Q: What surface does the binder cover on its target, a DUF4154 domain-containing protein from Acinetobacter?

A: A patch near the C-terminus, where short helices and a loop expose leucines and a proline, bordered by arginines. All structures and outcomes discussed here are computed, with no experimental confirmation.

Q: Here is the target: MTAFKYKIYLTLLSCLMISQVQAQPQLNLPATTLTILSYVRWNTPNPISLCILNNSQLSNQFIQVNQQLKSAYQIQAVSLSELNKVMCNAVFFSTYTPREEQNIINNLKDAPLTFSSNNTECELGSAFCLYQNKTRTSFKVNLASLSQSQARVDPRVLLLAKSTEP

And here is the starting binder, an 87-residue minibinder: MEEELRKALKGKLRELFEKAEEKYKNGEISEEEYEKNLDRFGIIAELRKLESKHALKIVDYVMKIFSDEEFKEFLDALVEELEERQQ

The two are predicted to dock like this:
């Protein structure tokens, strides 16, 4: 009788341990982005605005991480039609192809610093292209795109990139 | 930090670093100026660890964006070293 009840409790504990073994990414895409932003010398007054294009769920994640890191960035979800009407020092693309990113960037009145989570080659479009492998978020840099932005980036962040494109 | 930088830098870059140390020691530059130079040499030491082609691309970007003539002097010395390394 007692051994049977003990066996049931051990089985329940094992199930709880298994439920905690969810394979979540150890690196955080918003955290990596905000870290990159901390390497930027902005020539505009605070607060620095990061606009998340057409992705309210990702914007909420950025707001949460911004608070966790005690960062002072202004984070907002924006639509494509709003993009030229609000102040965006940086823009995050998540649902656009590299060609679409470049077309949108070409039509911006300002030259924001650009980030993408959907631009694997980083040869066109955004300046910082984030991607996740099994253990972390890494990034590539498009130096041509970066050079066209208003942002001056500390070279130390470029040392962290997996590759750079001219 | 200075000891690590001295070991990491060679040739003309080490001479430039040691000159900056001497200027600070002699009171010719402020603590703020010296700390800025330590950051610059730290960046250069890290760039030296990269493959030369990659490092030269980063240096080209930095020279275009930064107007600081003293940092450009340090970067020019790095370019010389990196180009020799490629041969």
């Amino acid at each position: 009788m007692t051994a049977f009840k003990y066996k049931i409790y051990l089985t329940l504990l094992s199930c709880l341990m298994i439920s905690q073994v969810q394979a979540q990414p150890q690196l955080n895409l918003p955290a990596t982005t905000l870290t990159i932003l901390s390497y930027v010398r902005w020539n505009t007054p605070n607060p620095i605005s990061l606009c998340i294009l057409n992705n309210s769920q990702l914007s909420n994640q950025f707001i949460q991480v911004n608070q966790q890191l005690k960062s002072a960035y202004q984070i907002q979800a924006v639509s494509l039609s709003e993009l030229n009407k609000v102040m965006c020092n940086a823009v995050f693309f998540s649902t656009y192809t590299p060609r679409e990113e470049q077309n949108i960037i070409n039509n911006l009145k300002d030259a924001p610093l650009t980030f993408s989570s959907n631009n694997t080659e980083c040869e066109l479009g955004s300046a910082f292209c984030l991607y996740q492998n099994k253990t972390r978020t890494s990034f590539k840099v498009n130096l041509a795109s970066l050079s066209q932005s208003q942002a001056r980036v500390d070279p130390r962040v470029l040392l962290l990139a997996k590759s750079t494109e001219p | 930090m200075e000891e690590e930088l001295r070991k990491a830098l060679k040739g003309k870059l080490r001479e430039l670093f040691e000159k900056a140390e001497e200027k600070y020691k002699n009171g010719e530059i402020s603590e703020e100026e010296y700390e800025k130079n330590l950051d610059r040499f730290g960046i250069i030491a890290e760039l030296r660890k990269l493959e030369s082609k990659h490092a030269l691309k980063i240096v080209d970007y930095v020279m275009k964006i930064f107007s600081d003539e003293e940092f450009k002097e340090f970067l020019d010395a790095l370019v010389e070293e990196l180009e020799e390394r490629q041969q």

How do they meet?

A: Mainly through the binder's third and fourth helices. On the third, Asp39 forms a salt bridge with the target's Arg156, while Glu46 and Leu47 rest against its Leu159. On the fourth, Ile58, Tyr61, Val62 and Ile65 cover target residues from Leu143 to Leu158. Each mutant is compared with the best binder so far, the working design.

Q: What happens with Ile58Val and Tyr61Trp in the binder's fourth helix?

A: The pair is predicted to impair binding. Ile58 ordinarily meets the target's Leu158, and Tyr61 lies across Leu143, Leu146, Ser147 and Leu158. The mutant has no reliable placement, so it is only an inference that shrinking one side chain and enlarging its neighbour spoils the fit.

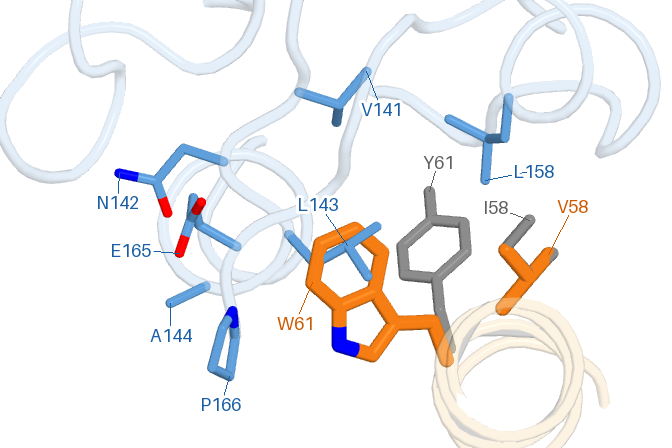
Ile58Val and Tyr61Trp are overlaid on the earlier pose near the target's Val141, Leu143 and Leu158, with old side chains gray, new ones orange and target residues blue. The close-ups each come from a single predicted structure, whose polar contacts are dashed; the description keeps to bonds found in a majority of the models.

Q: And Lys57Tyr with Ile65Gln?

A: That is a predicted loss. Lys57 only grazes the target's Leu143 and Thr164, while Ile65 leans on Arg152. With an aromatic ring at one position and an amide at the other, the binder's position becomes uncertain, and either replacement could be responsible.

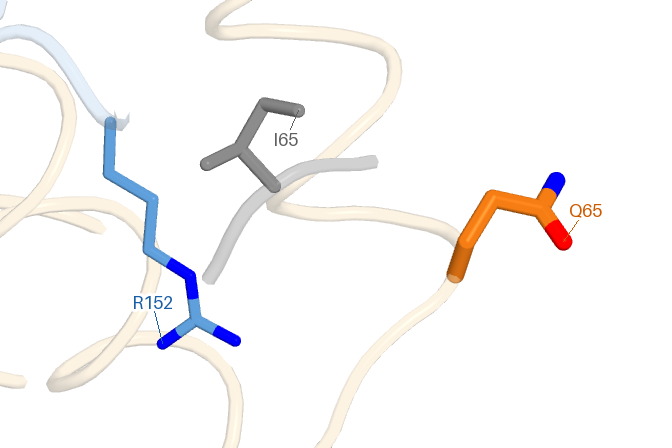
Ile65Gln is superimposed on the earlier pose beside the target's Arg152.

Q: What about Ile65Asp by itself?

A: It is expected to reduce affinity. A carboxylate might seem a natural partner for the target's Arg152, but no dependable complex emerges. In this design, isoleucine's nonpolar contact may be worth more than the opposite charge.

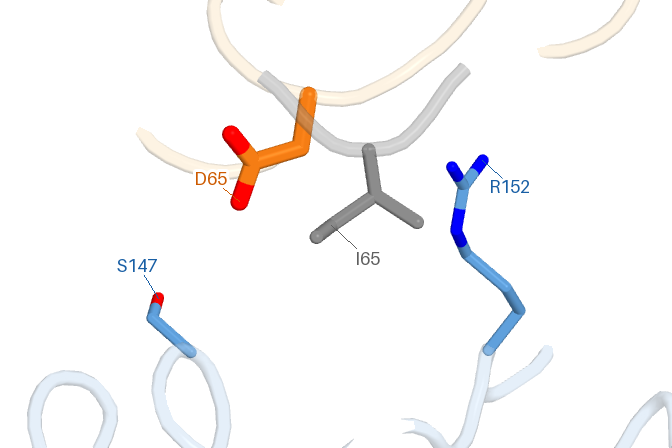
Ile65Asp is shown with the target's Ser147 and Arg152.

Q: How do Tyr61Lys and Ile65Val fare?

A: They are predicted to impair binding, and the docking is unresolved. Lysine exchanges the ring covering the target's Leu143 and Leu146 for a flexible, charged chain, and valine offers Arg152 less surface. Either could weaken the packing.

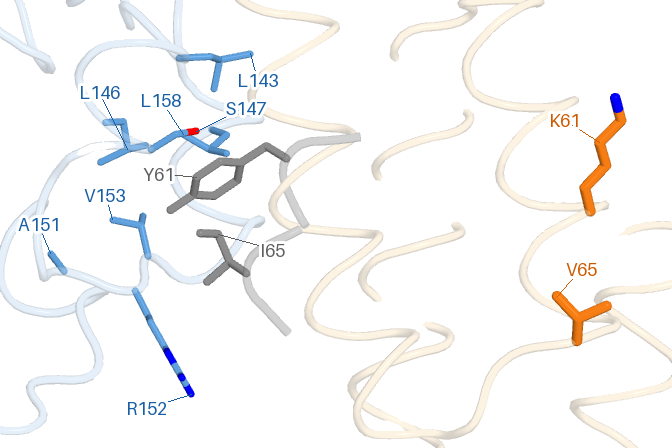
Tyr61Lys and Ile65Val are laid over the earlier pose, facing target residues including Leu143, Leu146 and Arg152.

Q: What do His54Glu and Lys57Glu do, earlier in that helix?

A: They bring a large predicted gain, and this mutant becomes the working design. Glu54 gives up histidine's contact with the target's Thr164, Glu57 only brushes Leu143, and the binder's Ile58 now also reaches Lys162. These contacts hardly explain so large a change. Added negative charge may suit a surface rich in arginine and lysine, though neither glutamate forms a salt bridge to it.

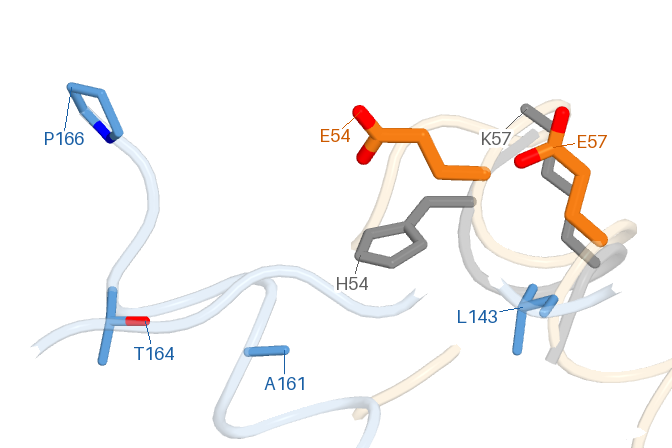
His54Glu and Lys57Glu appear with the target's Leu143, Ala161, Thr164 and Pro166.

Q: From there, what about Glu57Val with Ile58Leu?

A: Affinity is expected to fall sharply, with no trustworthy binding arrangement. Valine removes a negative charge beside the target's Leu143, and leucine reshapes the side chain that meets Leu158 and Lys162. The two effects cannot be separated.

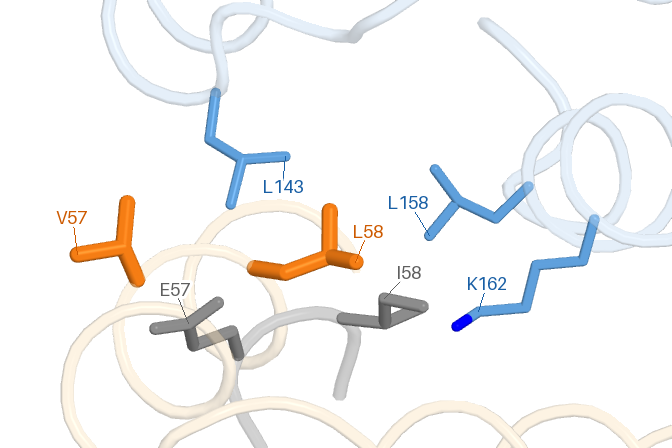
Glu57Val and Ile58Leu are drawn with the target's Leu143, Leu158 and Lys162.

Q: And Ile65Asp on this working design?

A: Here it is a large predicted loss. Isoleucine's contact with the target's Arg152 is given up, and again the binder finds no convincing position. The two new glutamates are apparently not enough to make aspartate acceptable here.

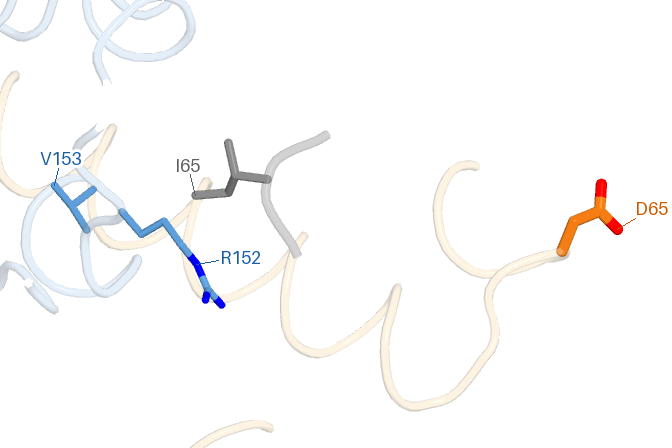
Ile65Asp is overlaid on the earlier pose next to the target's Arg152 and Val153.

Q: What comes of Asp39Ser with Phe66Met?

A: They are predicted to impair binding severely. Serine cannot keep Asp39's salt bridge to the target's Arg156, and methionine removes the ring that sits against Pro155 from the loop after the fourth helix. Changing both supports may explain why the pose is no longer defined.

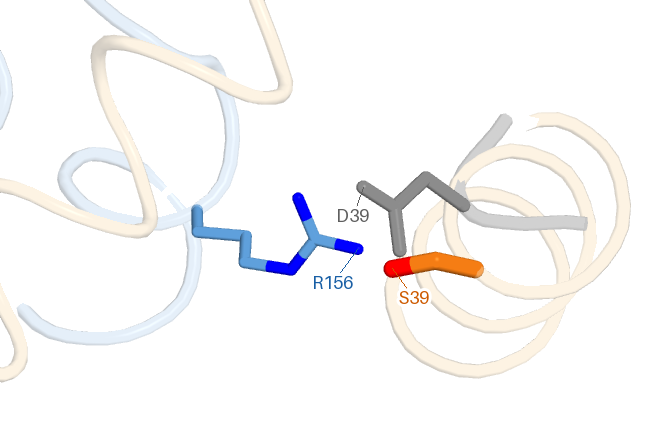
Asp39Ser is placed on the earlier pose beside the target's Arg156.

Q: What about Lys49Glu in the third helix, together with Ile58Trp?

A: This mutant is expected to enhance affinity and becomes the working design. Whereas Ile58 meets the target's Leu158 and Lys162, tryptophan spreads over Val141, Leu143, Leu146, Pro155 and Leu158. Glu49 skims Lys162, where lysine had no lasting contact. The binder shifts, its Leu47 leaving Leu159 and its Asp39 gaining a salt bridge to the target's Arg41 but approaching the like-charged Asp154. Broader hydrophobic coverage is a plausible reason, although the glutamate may contribute.

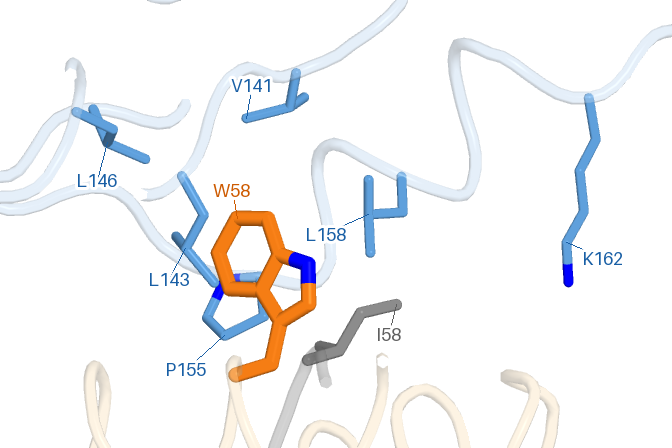
Ile58Trp is shown with the target's Val141, Leu143, Leu146, Pro155, Leu158 and Lys162.

Q: What does Val62Ile do alone?

A: It is predicted to improve binding and is carried forward. Both side chains touch the target's Pro155, but isoleucine is one carbon larger. The third helix adjusts: Asp39 leaves the target's Arg41 and Asp154 and settles against Arg156, Ile43 trades Asp154 for Leu159, and Glu46 meets Lys162. A fuller fit and less charge repulsion could both help.

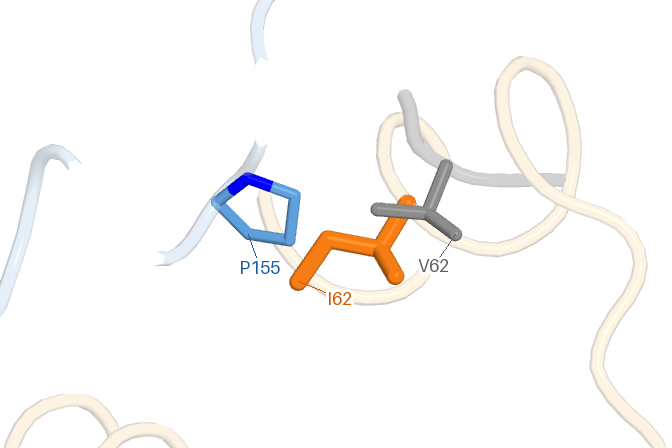
Val62Ile is drawn beside the target's Pro155.

Q: How about Trp58Ile with Ile65Asp?

A: The result is a large predicted loss. Isoleucine keeps the target's Leu158 but not tryptophan's contacts with Val141 and Leu143, while Asp65 still lies against Arg152. The binder moves, pulling Ile43 off Pro155 and Leu159, and Glu46 off Lys162. Losing the large ring may unseat both helices, though aspartate's share is unknown.

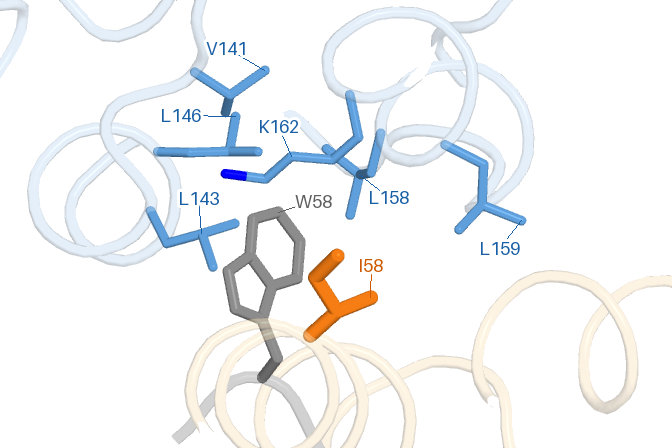
Trp58Ile appears among target residues including Val141, Leu143 and Leu158.

Q: And Trp58Ser with Ile62Thr?

A: They are expected to reduce affinity greatly, and no credible pose remains. Both put smaller, hydroxyl-bearing side chains opposite nonpolar target surface: Val141, Leu143 and Leu158 for serine, Pro155 for threonine. That probably leaves the patch poorly covered.

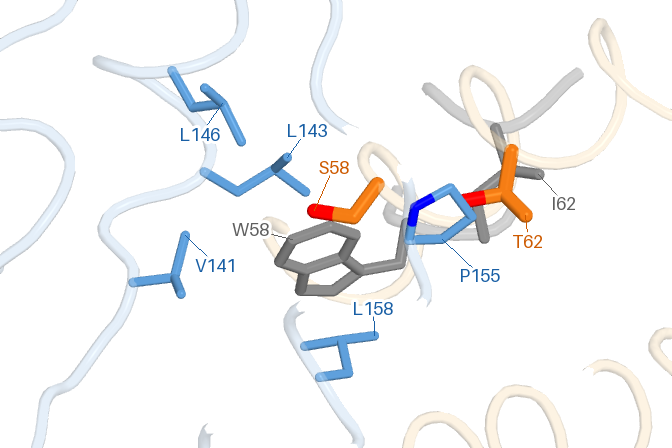
Trp58Ser and Ile62Thr are superimposed on the earlier pose near the target's Val141, Leu143, Pro155 and Leu158.

Q: What happens with Glu46Asn and Trp58Gln?

A: Binding is predicted to suffer badly. Asparagine shortens and neutralizes the side chain beside the target's Lys162, and glutamine offers a polar amide to the hydrophobic patch tryptophan covers. The mutant cannot be placed reliably, and both replacements are plausible causes.

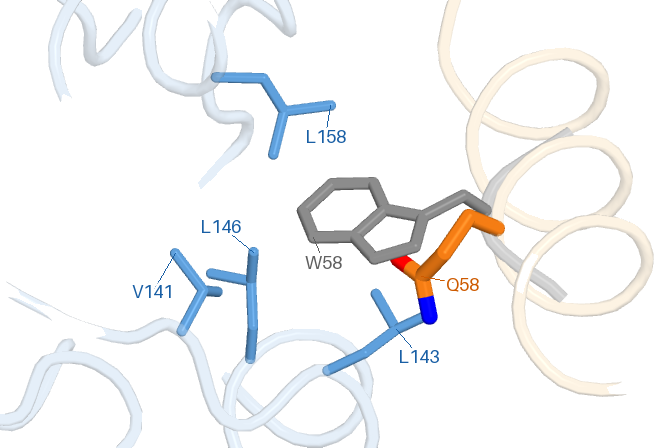
Trp58Gln is laid over the earlier pose with the target's Val141, Leu143, Leu146 and Leu158.

Q: What about Glu46Asp alone?

A: It gives a large predicted loss despite keeping the charge. Glutamate rests against the target's Lys162, whereas the shorter aspartate only grazes Leu158, Leu159 and Lys162. The binder's Glu49 gains a salt bridge to Lys162, and Tyr61 loses Ser147. Reach may matter at position 46, as may aspartate's weaker tendency to form helices.

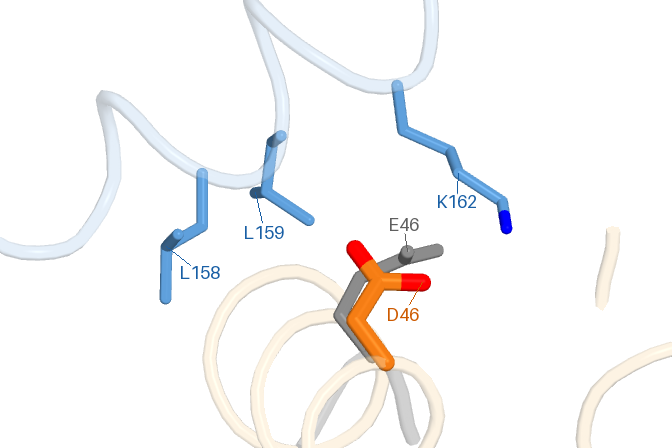
Glu46Asp is shown with the target's Leu158, Leu159 and Lys162.

Q: How do Trp58Ala and Tyr61Lys fare?

A: They are predicted to impair binding heavily, leaving the docking uncertain. Both rings over the target's Leu143 disappear. By this stage Tyr61 also hydrogen-bonds to the backbone of Val153, and a methyl group and a lysine seem unlikely to substitute for that combination of packing and bonding.

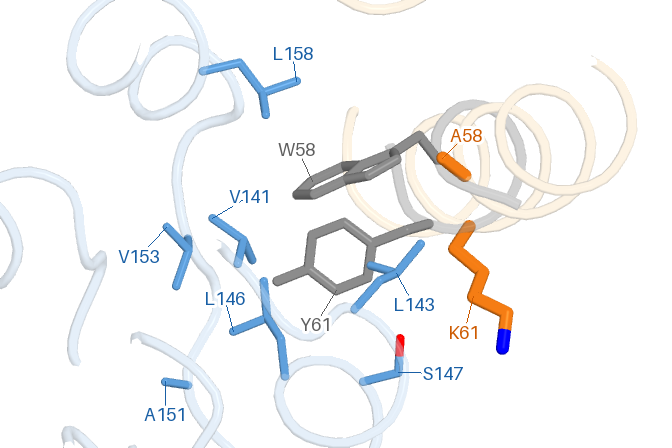
Trp58Ala and Tyr61Lys are overlaid on the earlier pose among target residues including Leu143, Leu146, Val153 and Leu158.

Q: And Trp58Ile with Phe66Trp?

A: A steep drop in affinity is expected. Trp66 keeps phenylalanine's contacts with the target's Arg41, Val153, Asp154 and Pro155, and adds a hydrogen bond to the Val153 backbone. Ile58, however, touches Leu158 and Lys162 while leaving Val141 and Leu143. The binder shifts, and its Glu46 moves from Lys162 to Leu159. The new bond apparently cannot offset the other changes, among which the smaller residue at 58 is a likely culprit.

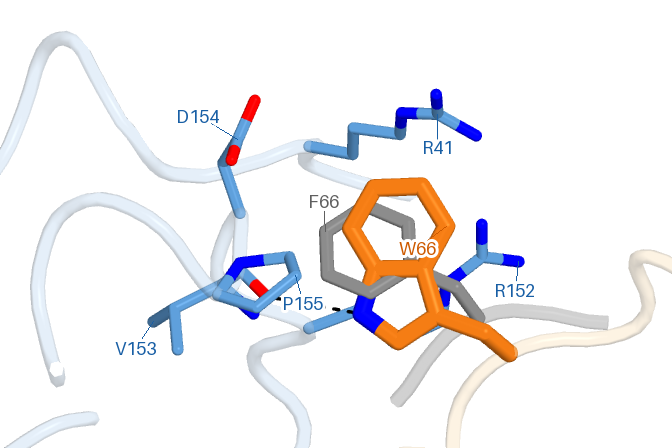
Phe66Trp is drawn with the target's Arg41 and Arg152 to Pro155, the old binder laid onto the new pose.

Q: What do Ser52Pro and Ile65Asp do together?

A: They are predicted to improve binding, and both enter the working design. Neither serine nor proline at 52 has a steady target contact, but proline can suit the start of a helix, as here. Asp65 retains contact with the target's Arg152 and adds a hydrogen bond to its Arg41 that involves the backbone. The binder's Phe66 gains Arg152, while Tyr61 loses Ser147. Since Ile65Asp accompanies predicted losses earlier, its effect may depend on the pose set by Trp58 and Ile62, or the proline may be responsible.

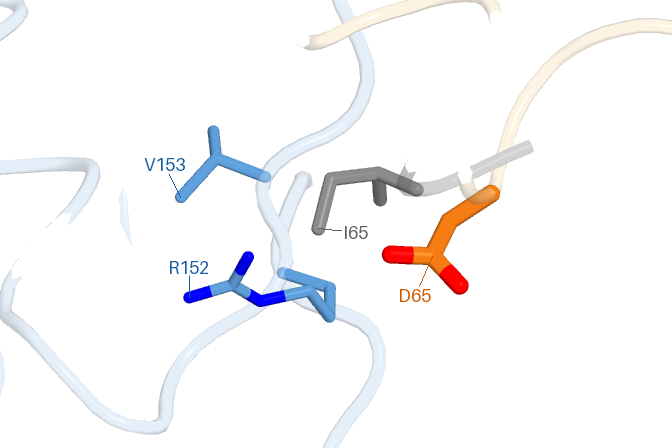
Ile65Asp appears with the target's Arg152 and Val153.

Q: What about Asp39Gln with Gly42Leu, in the third helix?

A: That pair is expected to reduce affinity. Leu42 makes fuller contact with the target's Leu159 than glycine does, but Gln39 only brushes Arg156 and Leu159, and the salt bridge to Arg156 is gone. The ion pair may be worth more than the added nonpolar contact.

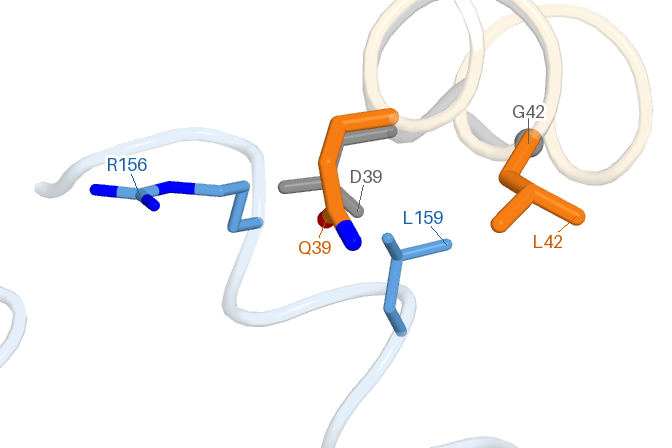
Asp39Gln and Gly42Leu are shown with the target's Arg156 and Leu159.

Q: Which design is best overall?

A: The one carrying Lys49Glu, Ser52Pro, His54Glu, Lys57Glu, Ile58Trp, Val62Ile and Ile65Asp. It represents a large predicted gain over the start, and its interface is modelled with confidence.

Its sequence is: MEEELRKALKGKLRELFEKAEEKYKNGEISEEEYEKNLDRFGIIAELRELEPKEALEWVDYIMKDFSDEEFKEFLDALVEELEERQQ

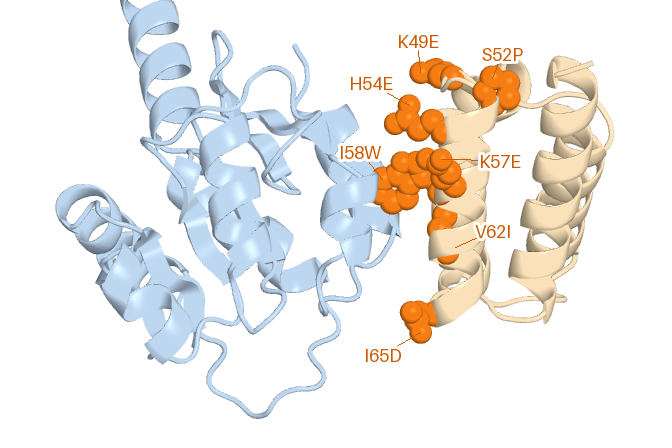
The whole final complex has the target in pale blue, the binder in pale orange and the side chains that differ from the start as orange spheres.

Q: So what does this target want from a binder?

A: The predictions favor a hydrophobic centre with acidic edges. In the centre, the binder's Trp58 covers the target's Val141, Leu143 and Leu158, and Tyr61 covers Leu143 and Leu146 while bonding to the Val153 backbone. Ile43, Ile62 and Phe66 surround the target's Pro155, with isoleucine preferred over valine at 62.

At the edges, they favor the binder's Asp39 paired with the target's Arg156, and the full length of Glu46 against Lys162. Glutamates at 49, 54 and 57 belong to favored mutants, though their individual roles are unresolved. Asp65, beside the target's Arg41 and Arg152, is favored only in a design that also has Pro52, Trp58 and Ile62.

They argue against shortening Glu46 and, less directly because those replacements come in pairs, against neutralizing Asp39, replacing Tyr61 or exchanging Trp58 for something smaller or polar.